User: Which surface of the target does this nanobody cover? The target is a DUF2325 domain-containing protein from Clostridia, possibly just one domain of it.

Target sequence: MSVVIIGGLDRMNSHYKNICKKHGCKSKVFTQPPANFQNQIGNPDLIVVFTKTVAHKMLDVATLKAQRTGTAIKYCHSSSSGALDEVLSEHLAC

Starting nanobody: EVQLQASGGGLVQAGGSLRLSCAASGRTPDFILMAWFRQAPGKEREFVTAILSNDSPISYTDSVKGRFTISRDNAKNTVYLEMNSLKPEDTAVYYCATPSLGTTVRLLLAKDYAYWGQGTQVTVSS

Predicted starting complex, target first:
Amino acid sequence: MSVVIIGGLDRMNSHYKNICKKHGCKSKVFTQPPANFQNQIGNPDLIVVFTKTVAHKMLDVATLKAQRTGTAIKYCHSSSSGALDEVLSEHLAC
Amino acid sequence: EVQLQASGGGLVQAGGSLRLSCAASGRTPDFILMAWFRQAPGKEREFVTAILSNDSPISYTDSVKGRFTISRDNAKNTVYLEMNSLKPEDTAVYYCATPSLGTTVRLLLAKDYAYWGQGTQVTVSS
Repeated sequence: MSVVIIGGLDRMNSHYKNICKKHGCKSKVFTQPPANFQNQIGNPDLIVVFTKTVAHKMLDVATLKAQRTGTAIKYCHSSSSGALDEVLSEHLAC
Repeated sequence: EVQLQASGGGLVQAGGSLRLSCAASGRTPDFILMAWFRQAPGKEREFVTAILSNDSPISYTDSVKGRFTISRDNAKNTVYLEMNSLKPEDTAVYYCATPSLGTTVRLLLAKDYAYWGQGTQVTVSS
């Protein structure tokens, strides 16, 4: 399963990746907008958005992807490790 | 428990405008995602638009783009749908909805939304 994470804190980048790895997930983490984000987002199985810290441009791209392709998306207020862990646990239990 | 109350529907002539409201109440969950769906006679509910708690509109279905505007007032926990240049094809029952706290959602799929308001009827005469 592939997960794209957008927003969150720069210092948490490796923590987010490790949490995804613990759940057996491949991840891409974008705490800041890259130049060609529309291409780099790809076609993940899940998009997680940390709403308090996400650049508006990244939010727009991720939301459009979810709308057009039916990709599952989660919008989270909290960008903590625990919040991400819970999102992945709930999603995979389905 | 979350309760949603949609209002503001009515009968208008083509080219007219309406403003719908959806008030949310219950336990104070952050309503991160609020969506409008509509159901025309004989059709299934279809996604219209949604908004995040940071006032970012997420998306509009193509048939309403440029004519409808979603907004929200977080102090009142209320979401609005400004509908302009209404067409007979916009005639439907309009519902507001939100997913369960902590769930992921496929945005266009009504079944992924756990809480629904009572609908409000919009009728556009030609």

Reply: It covers a helix face and the neighboring strand. The binder's CDR2 lies along the helix at target H56, L59, T63 and Q67, its CDR3 pairs with the strand at target I73, and its CDR1 reaches target Y75 through H77. Numbering is sequential along each chain, with no antibody scheme. All structures and binding effects here are computed rather than measured, so they may be mistaken.

User: Call the best design so far the template. What does L52F do in the first round?

Reply: It is expected to reduce affinity. Binder L52, in CDR2, rests against target L59 and Y75, and with phenylalanine there is no reliable model of the complex. The rigid ring may be too bulky for that space. The starting design remains the template.

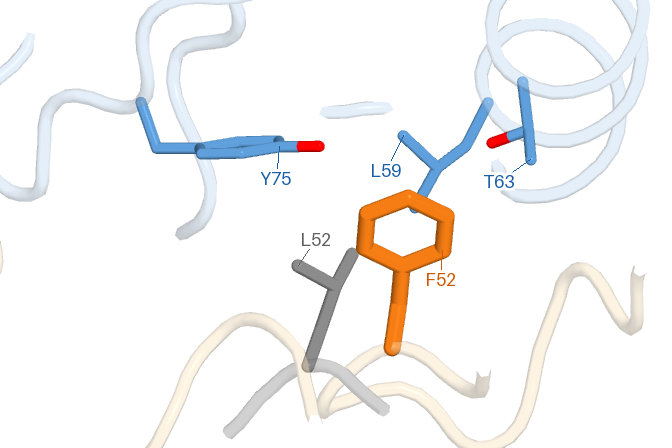
L52F beside target L59, T63 and Y75, with the old side chain gray, the new one orange and target residues blue. Here and below, any dashes link polar atoms that lie close in one sampled model; only those that persist from model to model count as bonds in the text.

User: What about I58L, also in CDR2?

Reply: This mutation is expected to enhance affinity, and it enters the template. Isoleucine touches target T63 and Y75, whereas leucine lies along the helix on T63, L64 and Q67. The binder shifts, gaining a hydrogen bond from its S56 to target D60 and giving up CDR1 packing on target H77. Moving the branch one carbon outward plausibly fits the helix surface better.

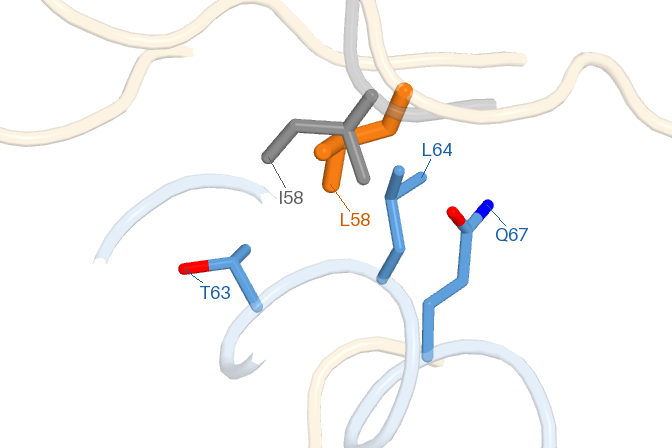
I58L with target T63, L64 and Q67, the old binder laid onto the new pose.

User: How does I32M in CDR1 fare?

Reply: Lower affinity is expected, so I32 stays. That binder residue leans on the ring of target Y75, and the methionine variant cannot be placed with confidence. Both side chains are hydrophobic, which suggests that isoleucine's compact, branched shape matters too.

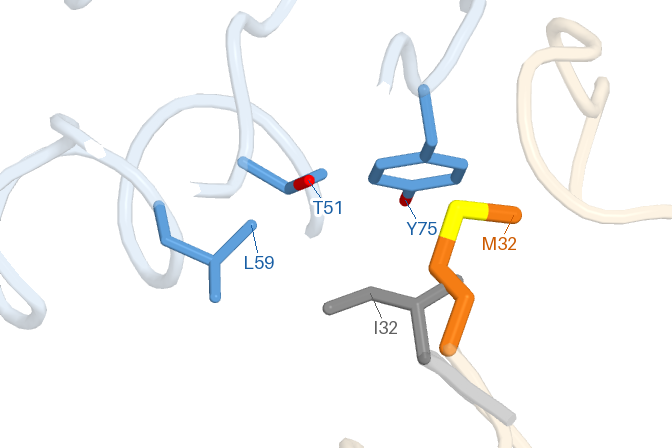
I32M laid onto the earlier pose, near target T51, L59 and Y75.

User: And L52A?

Reply: It is expected to reduce affinity sharply. In the template, binder L52 sits against target D60 and T63, while alanine yields no dependable binding geometry. Trimming the side chain probably leaves a gap over the helix. With phenylalanine also disfavored, this position seems to prefer leucine's intermediate size.

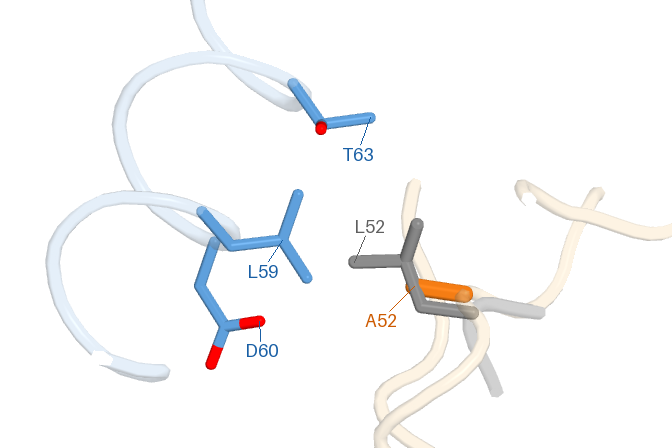
L52A laid onto the earlier pose, near target L59, D60 and T63.

User: What happens with L58T?

Reply: A large drop in affinity is predicted, and the template keeps L58. The leucine covers target T63, L64 and Q67, but the threonine variant has no convincing placement. Being shorter and partly polar, threonine likely cannot supply the same nonpolar cover.

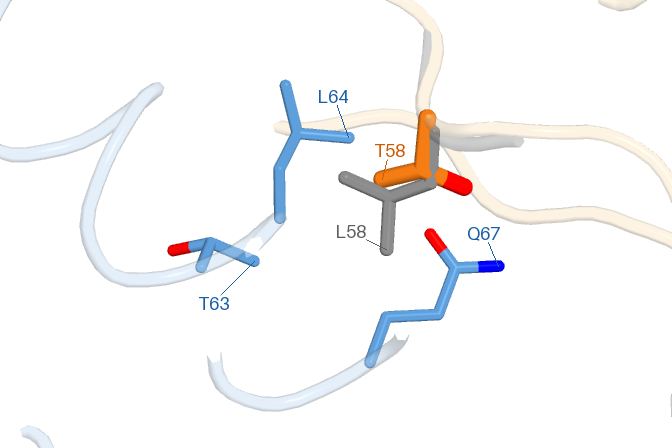
L58T laid onto the earlier pose, near target T63, L64 and Q67.

User: What does I32N do?

Reply: It is expected to reduce affinity and is set aside. Isoleucine's contact with target Y75 disappears, and asparagine finds no lasting partner. The binder shifts so that its L52 and L58 reach Y75, but its S56 loses the hydrogen bond to target D60. A polar amide appears to be a poor substitute against that ring.

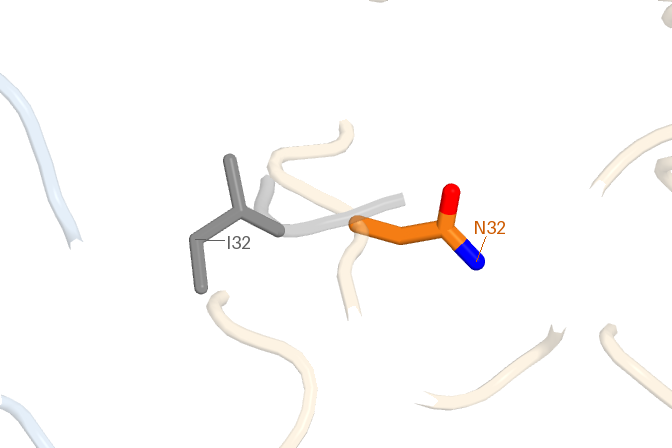
I32N, with the old binder laid onto the new pose.

User: How about G102D in CDR3?

Reply: Affinity is expected to rise, and D102 joins the template. Glycine makes backbone hydrogen bonds with target K74 and Y75, and aspartate retains only the one to K74. These contacts do not explain the gain. A negative charge near the lysine, or a less flexible loop, might help, though no salt bridge is modelled.

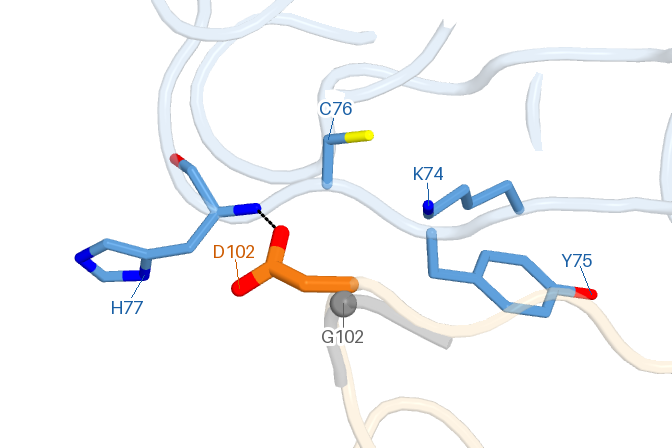
G102D with target K74, Y75, C76 and H77.

User: What comes of I32V/S100K/D102G/R106Y together?

Reply: The combination is expected to reduce affinity greatly, so none of it is kept. In the template, binder I32 touches target T51, L59 and Y75. In CDR3, S100 has no regular partner, D102 bonds through its backbone to target K74, and R106 rests on target A72. The variant gives no trustworthy complex, and this round cannot single out a cause.

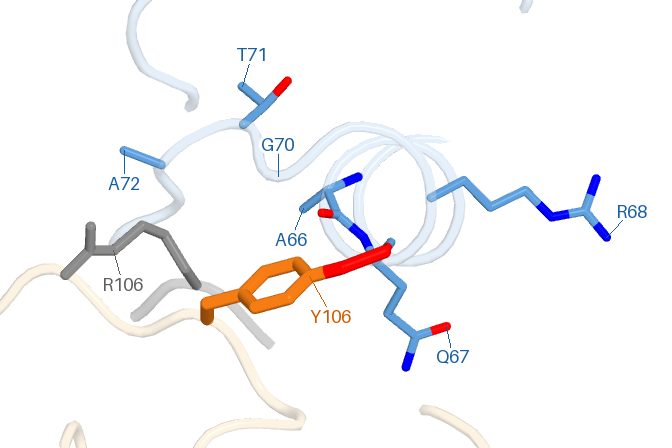
R106Y with target A66, Q67, R68, G70, T71 and A72.

User: And R106Y alone?

Reply: That is also expected to reduce affinity steeply. Binder R106 lies on A72, in the target loop between helix and strand, and tyrosine leaves the binder's placement uncertain. In this template, a stiff ring may be harder to accommodate than a flexible arginine.

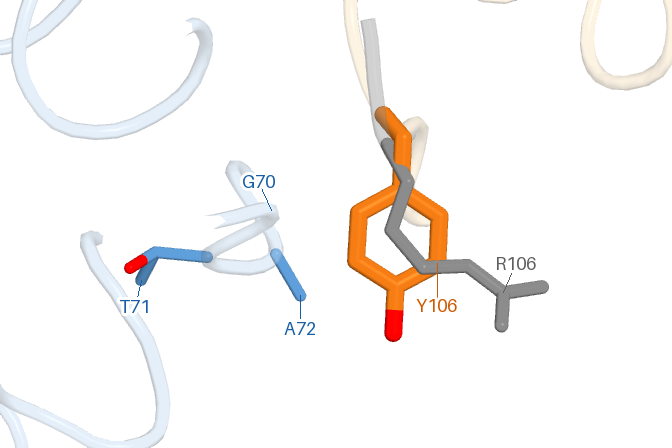
R106Y beside target G70, T71 and A72.

User: What is the effect of L108F, further along CDR3?

Reply: Much weaker binding is predicted, leaving the template unchanged. Binder L108 only grazes target Q67, and no reliable arrangement emerges with phenylalanine. So light a contact hardly explains the loss, although a larger hydrophobic group may sit badly beside the polar glutamine.

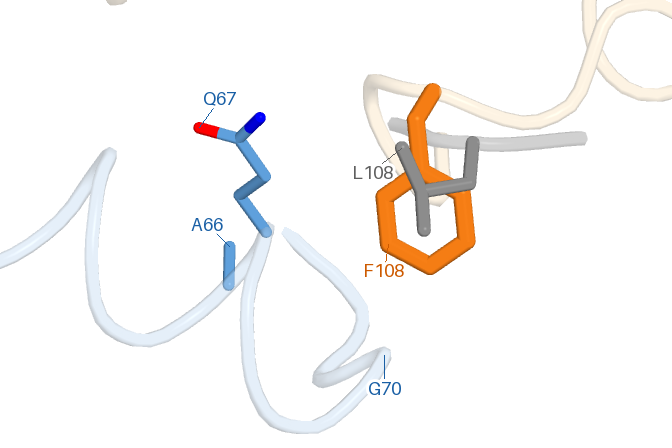
L108F near target A66, Q67 and G70.

User: How does L101H in the same loop turn out?

Reply: It is expected to reduce affinity, so L101 stays. Leucine brushes target Y75, while the histidine residue makes a backbone hydrogen bond to target K74. Binder D102 loses its own bond to K74 and sits close to target E86. Repulsion between those acids may outweigh the CDR1 packing regained on target H77.

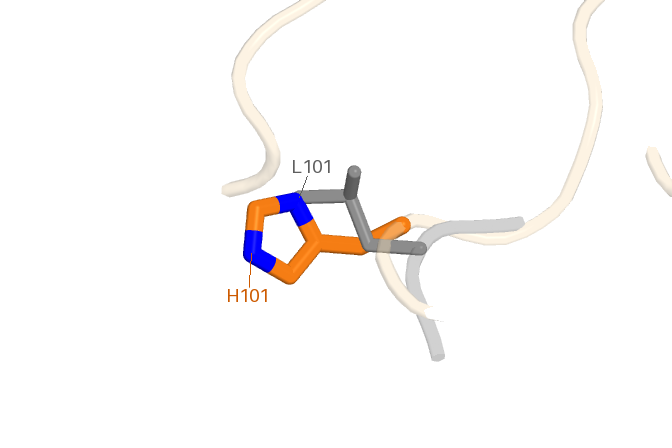
L101H, with the old binder laid onto the new pose.

User: What about I32S/L52F/L58Q/V105D?

Reply: Affinity is expected to fall a long way, and the set is dropped. Binder I32 packs around target T51, L59 and Y75, and binder L52 and L58 cover the helix around T63. Binder V105 pairs its backbone with target I73 and touches Y75. The variant has no credible placement. Making three hydrophobic positions polar or charged while enlarging another probably spoils the packing, but the individual effects cannot be separated.

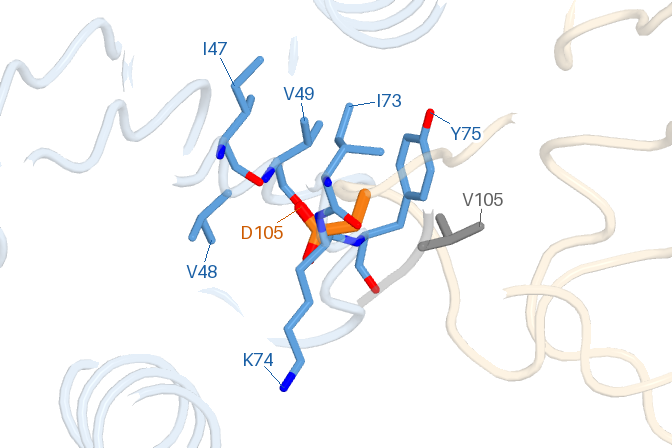
V105D laid onto the earlier pose, near target I47, V48, V49, I73, K74 and Y75.

User: What does S53R in CDR2 do?

Reply: It is expected to enhance affinity and is carried forward. Serine makes no consistent contact, whereas arginine lies against target T51 and L59 and hydrogen bonds to the T51 backbone. Its length apparently brings both a packing surface and a donor within reach. Elsewhere, the binder's framework F47 now meets target Q67, and its D102 meets target H77.

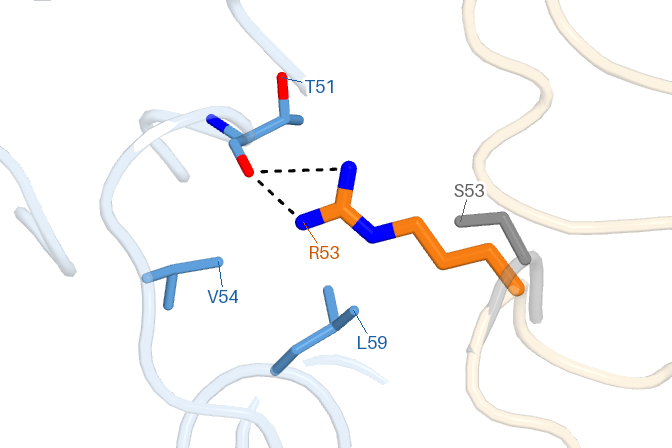
S53R with target T51, V54 and L59.

User: With R53 in place, how does R106Y fare?

Reply: Once more, a large reduction in affinity is expected. Binder R106 still rests on target A72, and the tyrosine variant again cannot be positioned reliably. The change in CDR2 does not seem to help CDR3 accept the ring, so the template stands.

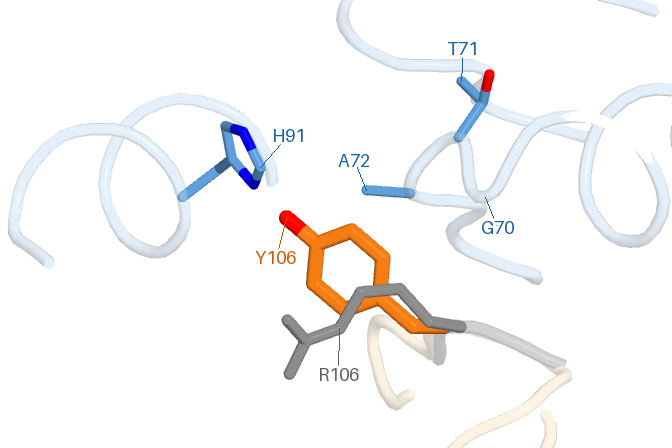
R106Y near target G70, T71, A72 and H91.

User: And its neighbor, L107Y?

Reply: This mutation is expected to reduce affinity strongly and is not kept. Binder L107 nestles between helix and strand, against target T63, A66, Q67 and I73. Tyrosine gives no well-defined complex, plausibly because its ring and hydroxyl overfill that groove.

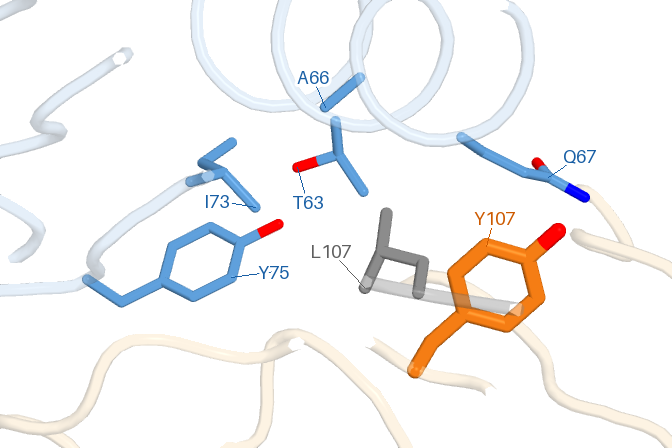
L107Y near target T63, A66, Q67, I73 and Y75.

User: What happens with N54T/V105I/R106Y/L108N?

Reply: Together they are expected to enhance affinity, and all four enter the template. In CDR2, T54 preserves asparagine's packing on target H56 and its hydrogen bond to D60. In CDR3, I105 keeps valine's backbone pairing with target I73 and contact with Y75, and adds packing on I73. Binder Y106 spreads over target G70, T71 and A72, where arginine touches only A72. Binder N108 replaces a glancing contact with hydrogen bonds to the backbone and side chain of target Q67.

Other contacts rearrange: binder T104 gains packing on target H91, for instance, while binder L33 leaves target Y75. Since R106Y alone is strongly disfavored, its fit seems to depend on its companions. Changes at binder 105 or 108 may let the ring settle, but no variant isolates the source of the gain.

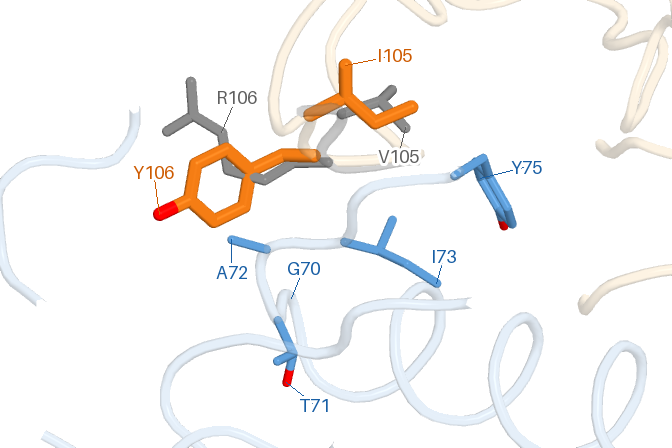
V105I/R106Y with target G70, T71, A72, I73 and Y75.

User: Which design is best overall?

Reply: The one carrying S53R/N54T/I58L/G102D/V105I/R106Y/L108N. It is expected to bind far more tightly than the starting nanobody, and its interface is modelled with confidence.

Final sequence: EVQLQASGGGLVQAGGSLRLSCAASGRTPDFILMAWFRQAPGKEREFVTAILRTDSPLSYTDSVKGRFTISRDNAKNTVYLEMNSLKPEDTAVYYCATPSLDTTIYLNLAKDYAYWGQGTQVTVSS

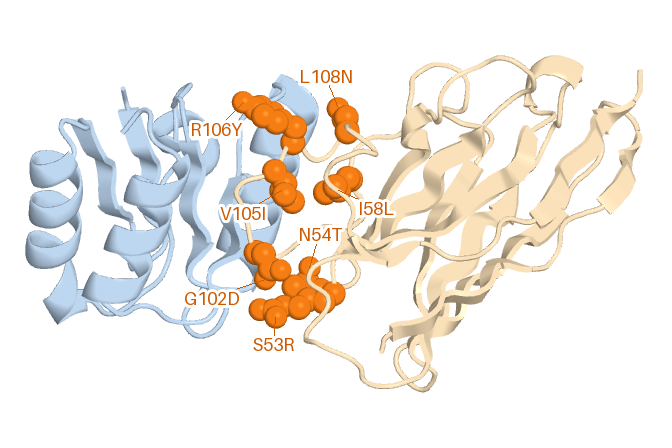
The whole final complex, with the target pale blue, the binder pale orange and side chains that differ from the start as orange spheres.

User: So what does this target want from a binder?

Reply: The predictions favor medium-sized aliphatic side chains at the center. Binder L52 and L58 cover the helix, L107 fills the groove beside it, and I32 meets target T51 and Y75. Binder I105 packs on the strand while pairing with its backbone.

Around that center, they favor hydrogen bonding: binder R53 to the target T51 backbone, T54 to target D60, N108 and the S59 backbone to target Q67, and the L101 backbone to target K74. Aspartate is preferred to glycine at binder 102, for unclear reasons.

They argue against aromatic rings at binder 52, 107 and 108, against small or polar replacements at 32, 52 and 58, and against methionine at 32 or histidine at 101. Tyrosine at 106 is disfavored as a lone mutation and is favored here only alongside T54, I105 and N108.